Target, an acyl carrier protein from Amycolatopsis: MNELAATDRESVCRWLTEHIARHRKADPATIGPDVPLAAYGLDSVLAVTLVADIEERYDLLLEPDTLWEYRTIALLADLVSARLNATTDSPGPG

Starting minibinder, 72 residues: QEEEEEEEEEEAEAIIEAIARLARTNLELLLYYLQILFQRMFQGEANRPERRLFRILFDMLKEDVLRARAAQ

Here is the predicted structure of the unmutated complex.
Amino acid sequence: MNELAATDRESVCRWLTEHIARHRKADPATIGPDVPLAAYGLDSVLAVTLVADIEERYDLLLEPDTLWEYRTIALLADLVSARLNATTDSPGPG
Amino acid sequence: QEEEEEEEEEEAEAIIEAIARLARTNLELLLYYLQILFQRMFQGEANRPERRLFRILFDMLKEDVLRARAAQ
């Protein structure tokens, strides 16, 4: 196992899948990465908790709109991995 | 027509500020409004003032969650 597997898009996707499965008390195999999160019964408190969990896990700051624009596990993994790359680089060249 | 839109936005912002002020000290109201706005956001029915209020209330609850975890 190496650092890329711990922080890359696929590892984020796996973490999110297992995290949501735990909240739903479901088998992770039943959690699809392209299924809208609303289908899993995500309410407002769970949405806040999920965003807070992601921020704490990956040391990120996410906007409240995040789950509207990134409505699936796959999209969230894209966002998180992209943000991790941005935090290791300076803001774009000016 | 622009004057009517500006007055409607000013009235909506005053309501948002009043709700936000109440939610800061009343967890039941915070959760109540946040859940309503959450559903409207996911249904694509939230208007501009409702999206703004949602962001304010979302951040209030998120800050509480993160603060509680940092204290543990």

The site centers on a helical stretch of the target that runs from Ser44 through a nonpolar patch (Val45, Ala47, Val48, Val51, Ala52) to the acidic Asp53, Glu55 and Glu56. Flanking it are Leu42 and Asp43, a loop bearing Glu63, Pro64 and Asp65, and then Leu67 and Trp68. The binder meets this surface with helices 2 and 3. All structures and binding changes described here are computational predictions, not measurements.

With the starting binder as the parent sequence, Q35S+F38L+F58R+L61S is expected to reduce affinity sharply. The model cannot place this design reliably. In the parent, Gln35 hydrogen-bonds to the target's Ser44 and Phe38 lies against the residues around it, while Phe58 and Leu61 share the target's Val48. Shrinking three of these side chains and putting a charge on the nonpolar patch probably removes too much at once.

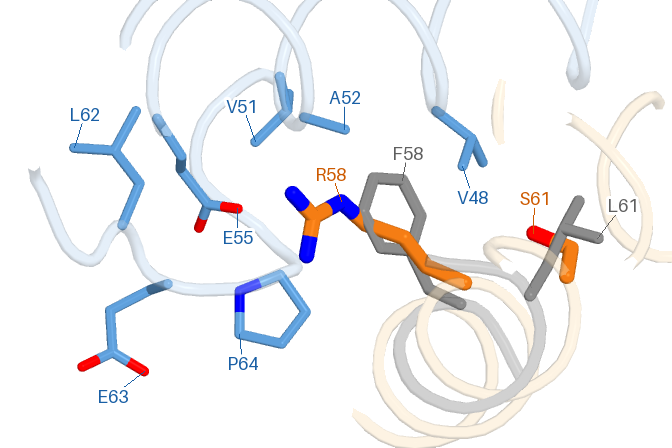
F58R+L61S near the target's Val48, Val51 and Pro64, with old side chains in gray, new ones in orange and target residues in blue. Here and below, any dashes link polar atoms that lie close in one sampled model; some don't hold up in repeat predictions, and the text doesn't count them.

Computed binding goes down steeply with K62T+L66I, and no dependable complex emerges. On helix 3, Lys62 normally lies across the target's Val48 and forms a salt bridge with its Glu55, while Leu66 touches its Ala52. Threonine has neither lysine's reach nor its charge, and two β-branched residues may also weaken the helix.

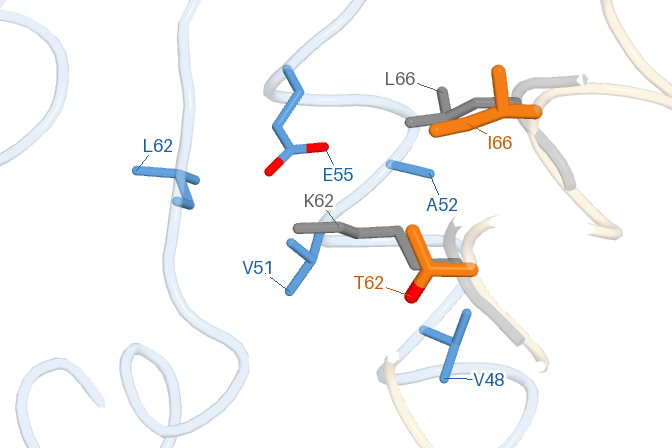
K62T+L66I beside the target's Val48, Ala52 and Glu55.

Q35N+L61P is strongly disfavored by the calculation. The binding mode becomes uncertain. Asparagine may be too short for Gln35's hydrogen bonds to the target's Ser44, and proline is likely to distort helix 3 where it crosses the target's Val48.

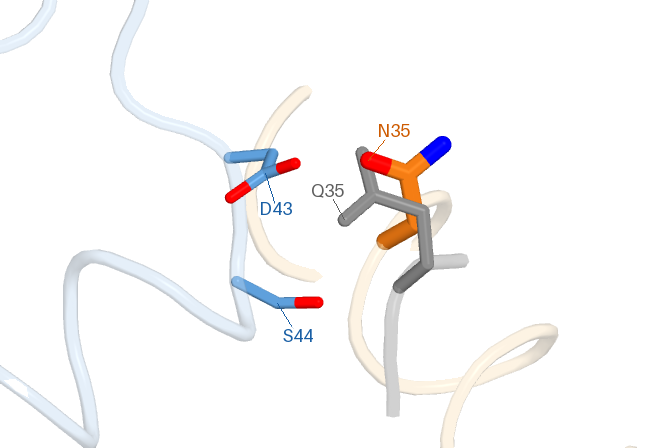
Q35N next to the target's Asp43 and Ser44.

L61D+L66H leaves predicted affinity about level. The binder's Asp61 still touches the target's Val48, so leucine is not essential here. His66 keeps the contact with Ala52 and adds hydrogen bonds to Glu55 and Glu56, and the binder's Val65 settles against Ala52 too. These gains may offset the cost of an acid beside a nonpolar surface. The parent sequence stays.

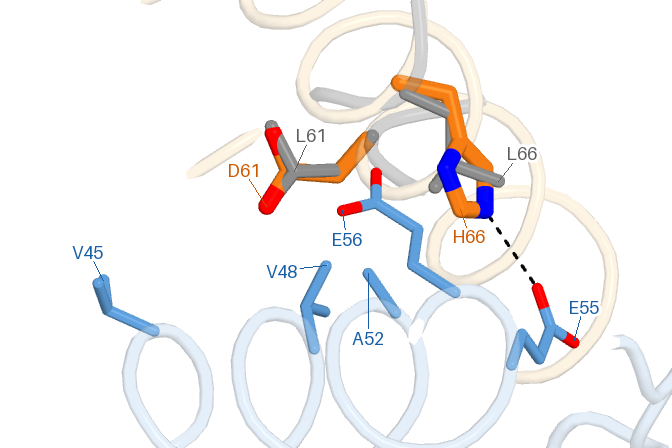
L61D+L66H along the target's Val48, Ala52, Glu55 and Glu56.

F54Y+V65Y is predicted to boost binding. The binder's Val65 only grazed the target, whereas Tyr65 spreads over Thr49, Ala52 and Asp53 and hydrogen-bonds to Asp53. Tyr54 keeps the phenylalanine's contacts with the target's Pro64 and Trp68. A ring with a polar tip suits the border between nonpolar and acidic surface, making Tyr65 the likelier contributor, though neither mutation is tested alone. This design becomes the parent sequence.

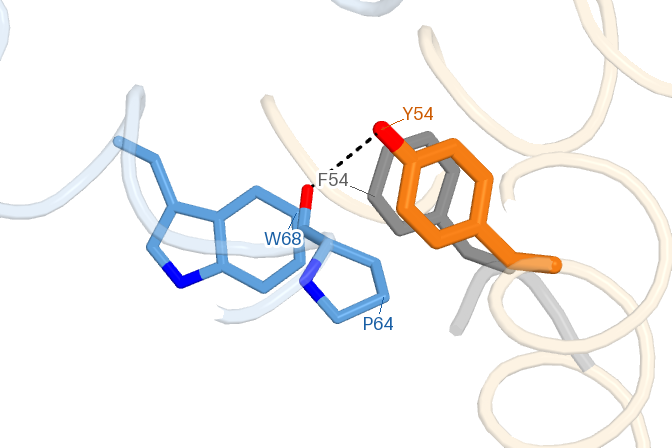
F54Y against the target's Pro64 and Trp68.

Q35H+F58V+K62F+Y65Q is expected to reduce affinity greatly. No trustworthy placement is found, so only the old contacts offer clues. Valine cannot span the target's Ala47, Val48, Val51 and Pro64 as Phe58 does, and phenylalanine cannot replace Lys62's salt bridge. The Gln35 hydrogen bonds and the Tyr65 ring are also at stake.

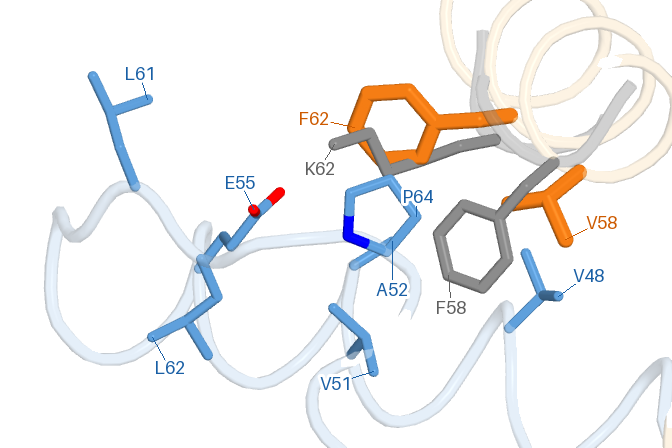
F58V+K62F near the target's Val48, Val51, Glu55 and Pro64.

For F38L+R55Y+L61E+K62E, computed binding goes down a long way. The binder adopts another orientation, in which none of the four new residues holds a lasting contact. The mutations remove the Phe38 ring, Leu61's packing on the target's Val45 and Val48, and the salt bridges to its Asp65 and Glu55. Repulsion between the new glutamates and the acidic site plausibly adds to the loss.

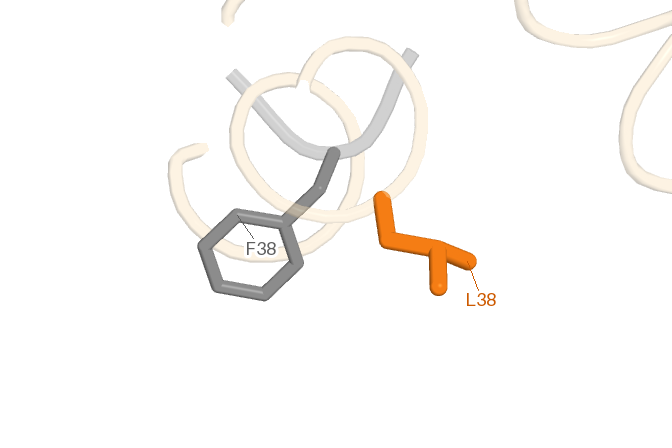
F38L with the old binder overlaid on the new pose, and no target residue near enough to draw.

The calculation is essentially indifferent to I15E+F42M. Position 15, on helix 1, is off the interface with either residue. The binder's Met42 retains the phenylalanine's contact with the target's Trp68 and trades its Leu42 for Ala38, while Tyr54 slips off Pro64. A flexible nonpolar chain seems an adequate substitute for the ring. Neither mutation is adopted at this step.

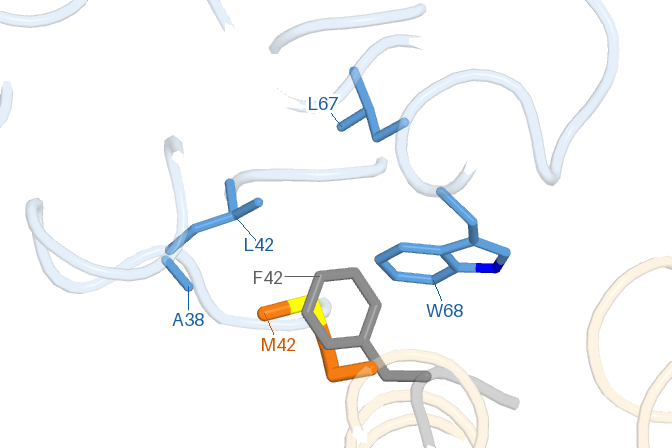
F42M among the target's Ala38, Leu42, Leu67 and Trp68.

Q35E+L61Q is predicted to diminish binding. The binder's Glu35 preserves the hydrogen bonds to the target's Ser44 but loses the close packing and brings a negative charge near its Asp43. Gln61 touches Val48 but no longer Val45, and the binder's Lys62 comes away from Val48. Since aspartate was tolerated at 61 in an earlier pairing, polarity there is not a sufficient explanation, and the charge at 35 may matter.

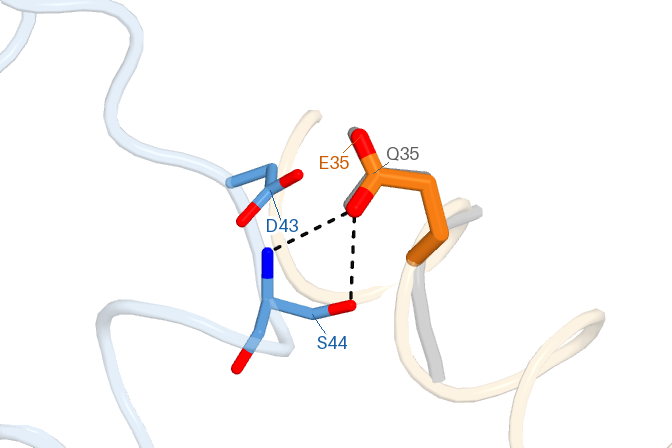
Q35E beside the target's Asp43 and Ser44.

Computed binding holds roughly steady with L34I+R55V+L66E+R69M. The binder's Ile34 still rests on the target's Ser44, and Val55 on its Pro64. Yet the salt bridges of Arg55 and Arg69 are gone, and Glu66 sits near the target's like-charged Glu55. A backbone hydrogen bond from Met41 to the target's Trp68 may compensate, or these peripheral salt bridges may simply be worth little. The parent sequence is kept.

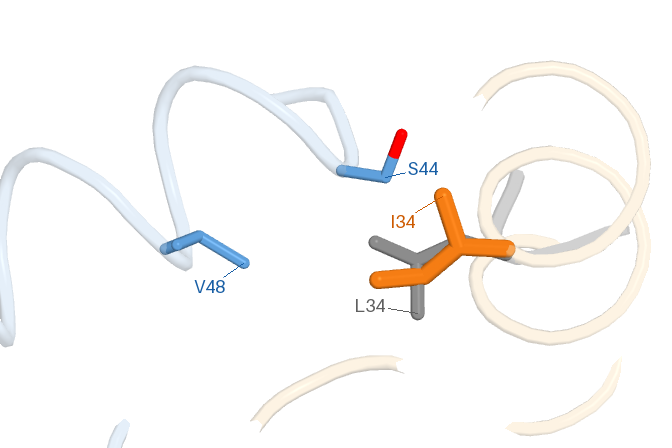
L34I near the target's Ser44 and Val48.

F58V+Y65R is heavily disfavored by the calculation, which cannot settle on a convincing complex. Arginine could in principle pair with the target's Asp53, but the design gives up both helix 3 rings that cover the stretch from Ala47 to Asp53. Charge complementarity apparently cannot make up for that packing.

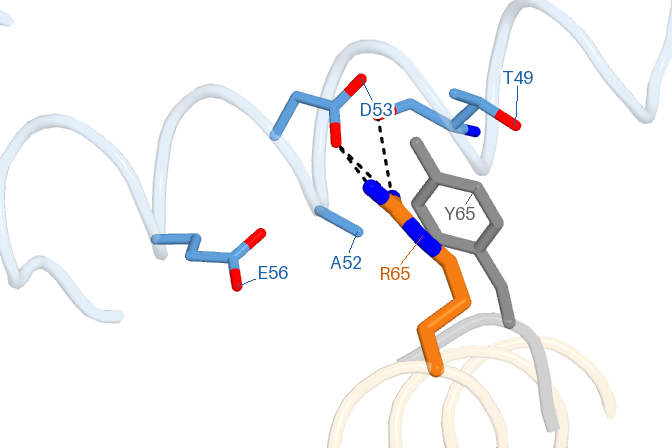
Y65R near the target's Thr49, Ala52, Asp53 and Glu56.

I15E+M41V+F42M+Q43S is expected to enhance affinity. On helix 2, Val41 keeps the contact with the target's Trp68, and Met42 lies against both Leu67 and Trp68. The binder's Arg55 gains a second salt bridge, to Glu63, while Glu15 and Ser43 stay clear of the target. Because I15E+F42M alone made little difference, the gain probably involves M41V, Q43S or the combination, perhaps by reseating the end of helix 2. All four are carried into the new parent sequence.

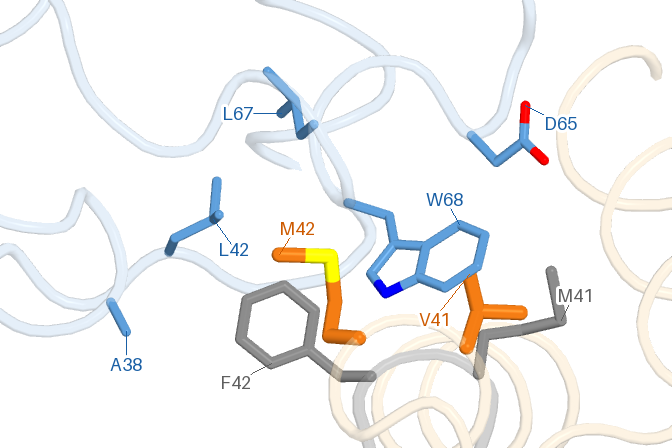
M41V+F42M around the target's Leu42, Leu67 and Trp68.

Y54L+F58L is predicted to diminish binding substantially. The binder's Tyr54 had packed against the target's Pro64 and Asp65 and hydrogen-bonded to the Pro64 backbone, but Leu54 reaches only Trp68. Leu58 shifts toward Asp65 and Trp68, leaving Ala47 and Val51, and on helix 2 Gln35 loses all contact with the target's Ser44. Hydrophobicity alone seems insufficient, and the rings' size and shape may set how both helices sit.

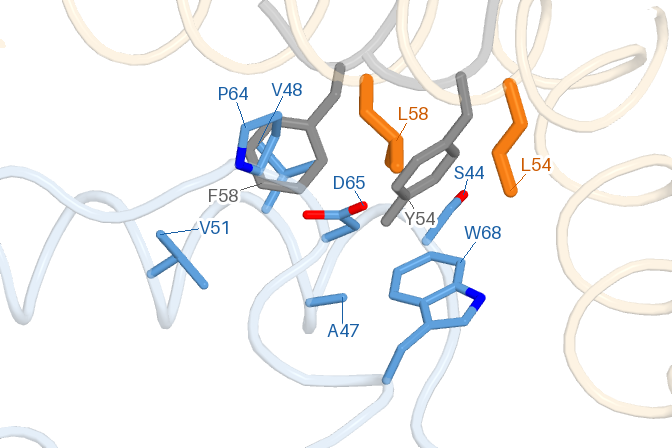
Y54L+F58L near the target's Ala47, Val48, Val51, Pro64 and Trp68.

E7R+A68E makes no appreciable difference to predicted affinity. Neither binder position, on helices 1 and 3 respectively, engages the target before or after, which fits the tolerance for changed charge. The parent sequence stands.

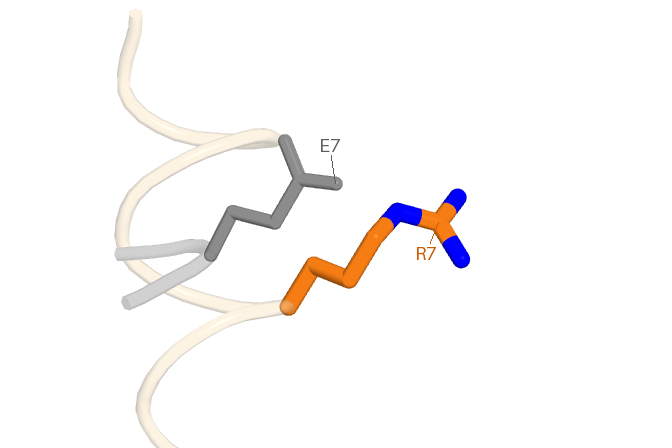
E7R on the binder, with no target residue near enough to draw.

With M42N+L66M, computed binding goes down. The binder's Asn42 touches the target's Trp68 but no longer Leu67. Its Arg55 loses the salt bridge to Glu63, and its Tyr54 the packing on Asp65. Met66 does make contact with the target's Ala52. Position 66 has accepted quite different residues in other designs, so the short, polar side chain at 42 is the likelier cause.

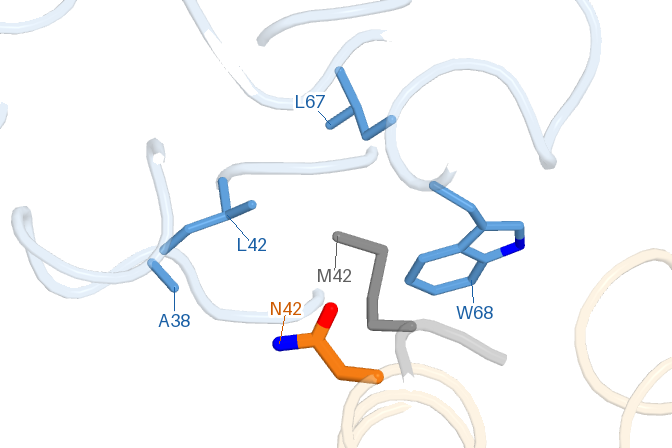
M42N among the target's Ala38, Leu42, Leu67 and Trp68.

F38I+Y65F+L66E+R69A is expected to reduce affinity markedly. The binder's Phe38 covered the target's Leu42, Asp43, Ser44 and Ala47, of which Ile38 keeps only Ser44. Phe65 slides toward Val45 and Val48, with no hydroxyl to offer Asp53. Glu66 approaches the target's Glu55, and Ala69 forms no salt bridges. Similar changes at 66 and 69 were tolerated before, which points toward positions 38 and 65.

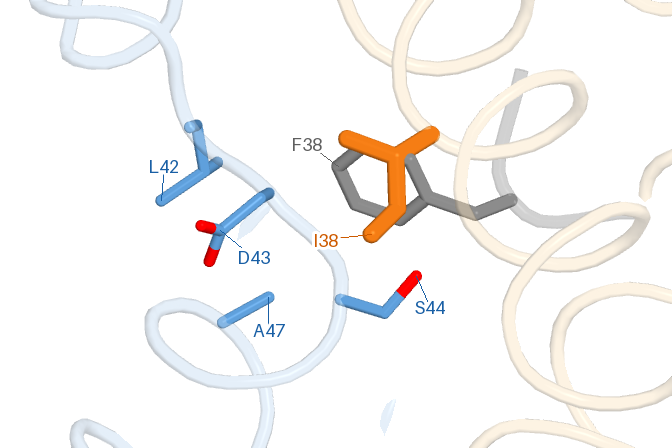
F38I beside the target's Leu42, Asp43, Ser44 and Ala47.

L31I+R55K+Y65F+L66I is disfavored by a wide margin in the calculation. The binder's Ile31 packs against the target's Val45, and Ile66, like the leucine, only brushes Ala52. Lys55 keeps the contact with Pro64 but neither salt bridge. Phe65 stays over Thr49 and Ala52 but loses Asp53 entirely. Both designs containing Y65F fare poorly, suggesting that the hydroxyl matters, although that mutation is never isolated.

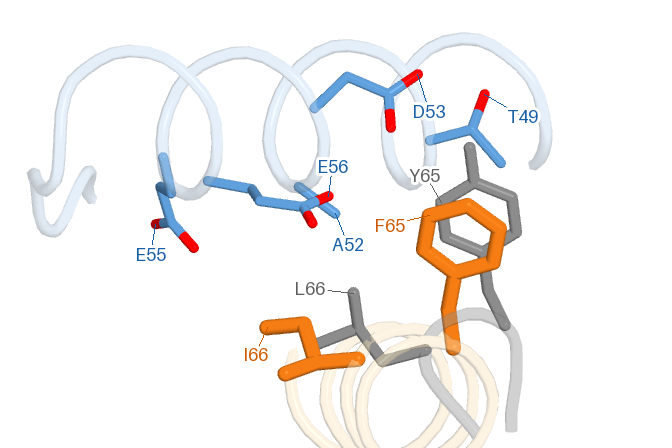
Y65F+L66I near the target's Thr49, Ala52, Asp53 and Glu56.

The best design overall carries I15E+M41V+F42M+Q43S+F54Y+V65Y. It is predicted to bind far better than the starting binder, and its interface is modelled with confidence.

Final sequence: QEEEEEEEEEEAEAEIEAIARLARTNLELLLYYLQILFQRVMSGEANRPERRLYRILFDMLKEDYLRARAAQ

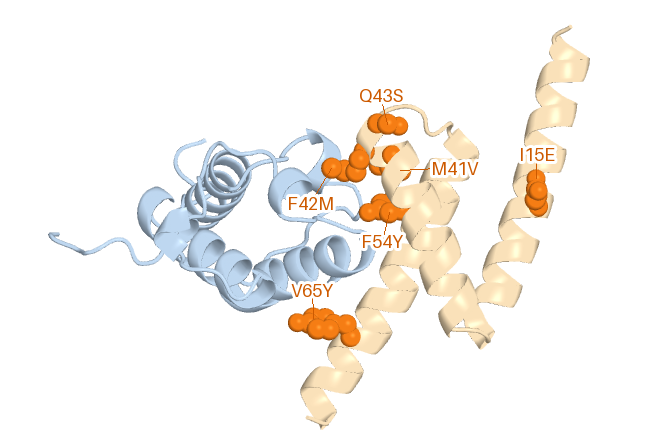
The final complex, with the target in pale blue, the binder in pale orange and side chains that differ from the start as orange spheres.

The predictions favor a binder that covers this target's nonpolar patches with aromatic rings and meets their edges with hydrogen bonds. Much of the evidence comes from combined mutations, so single-position preferences are inferences. On helix 3, they favor Phe58 over the target's Ala47, Val48, Val51 and Pro64, Tyr65 reaching its Asp53, and an aromatic residue at 54 against its Pro64. Lys62 suits the span from the target's Val48 to Glu55. On helix 2, they favor a neutral Gln35 hydrogen-bonded to the target's Ser44, Phe38 beside it, and nonpolar residues such as Val41 and Met42 against the target's Trp68.

The binder's Arg55 and Arg69 complement the acidic rim but appear replaceable. There is also latitude at 34, 66 and the noncontacting positions 7, 15 and 68, and some at 61. The calculation argues against replacing the rings at 38, 54 and 58 with nonaromatic side chains, removing the Tyr65 hydroxyl, or placing a short polar residue at 42, an acid at 35 or 62, or a proline within helix 3.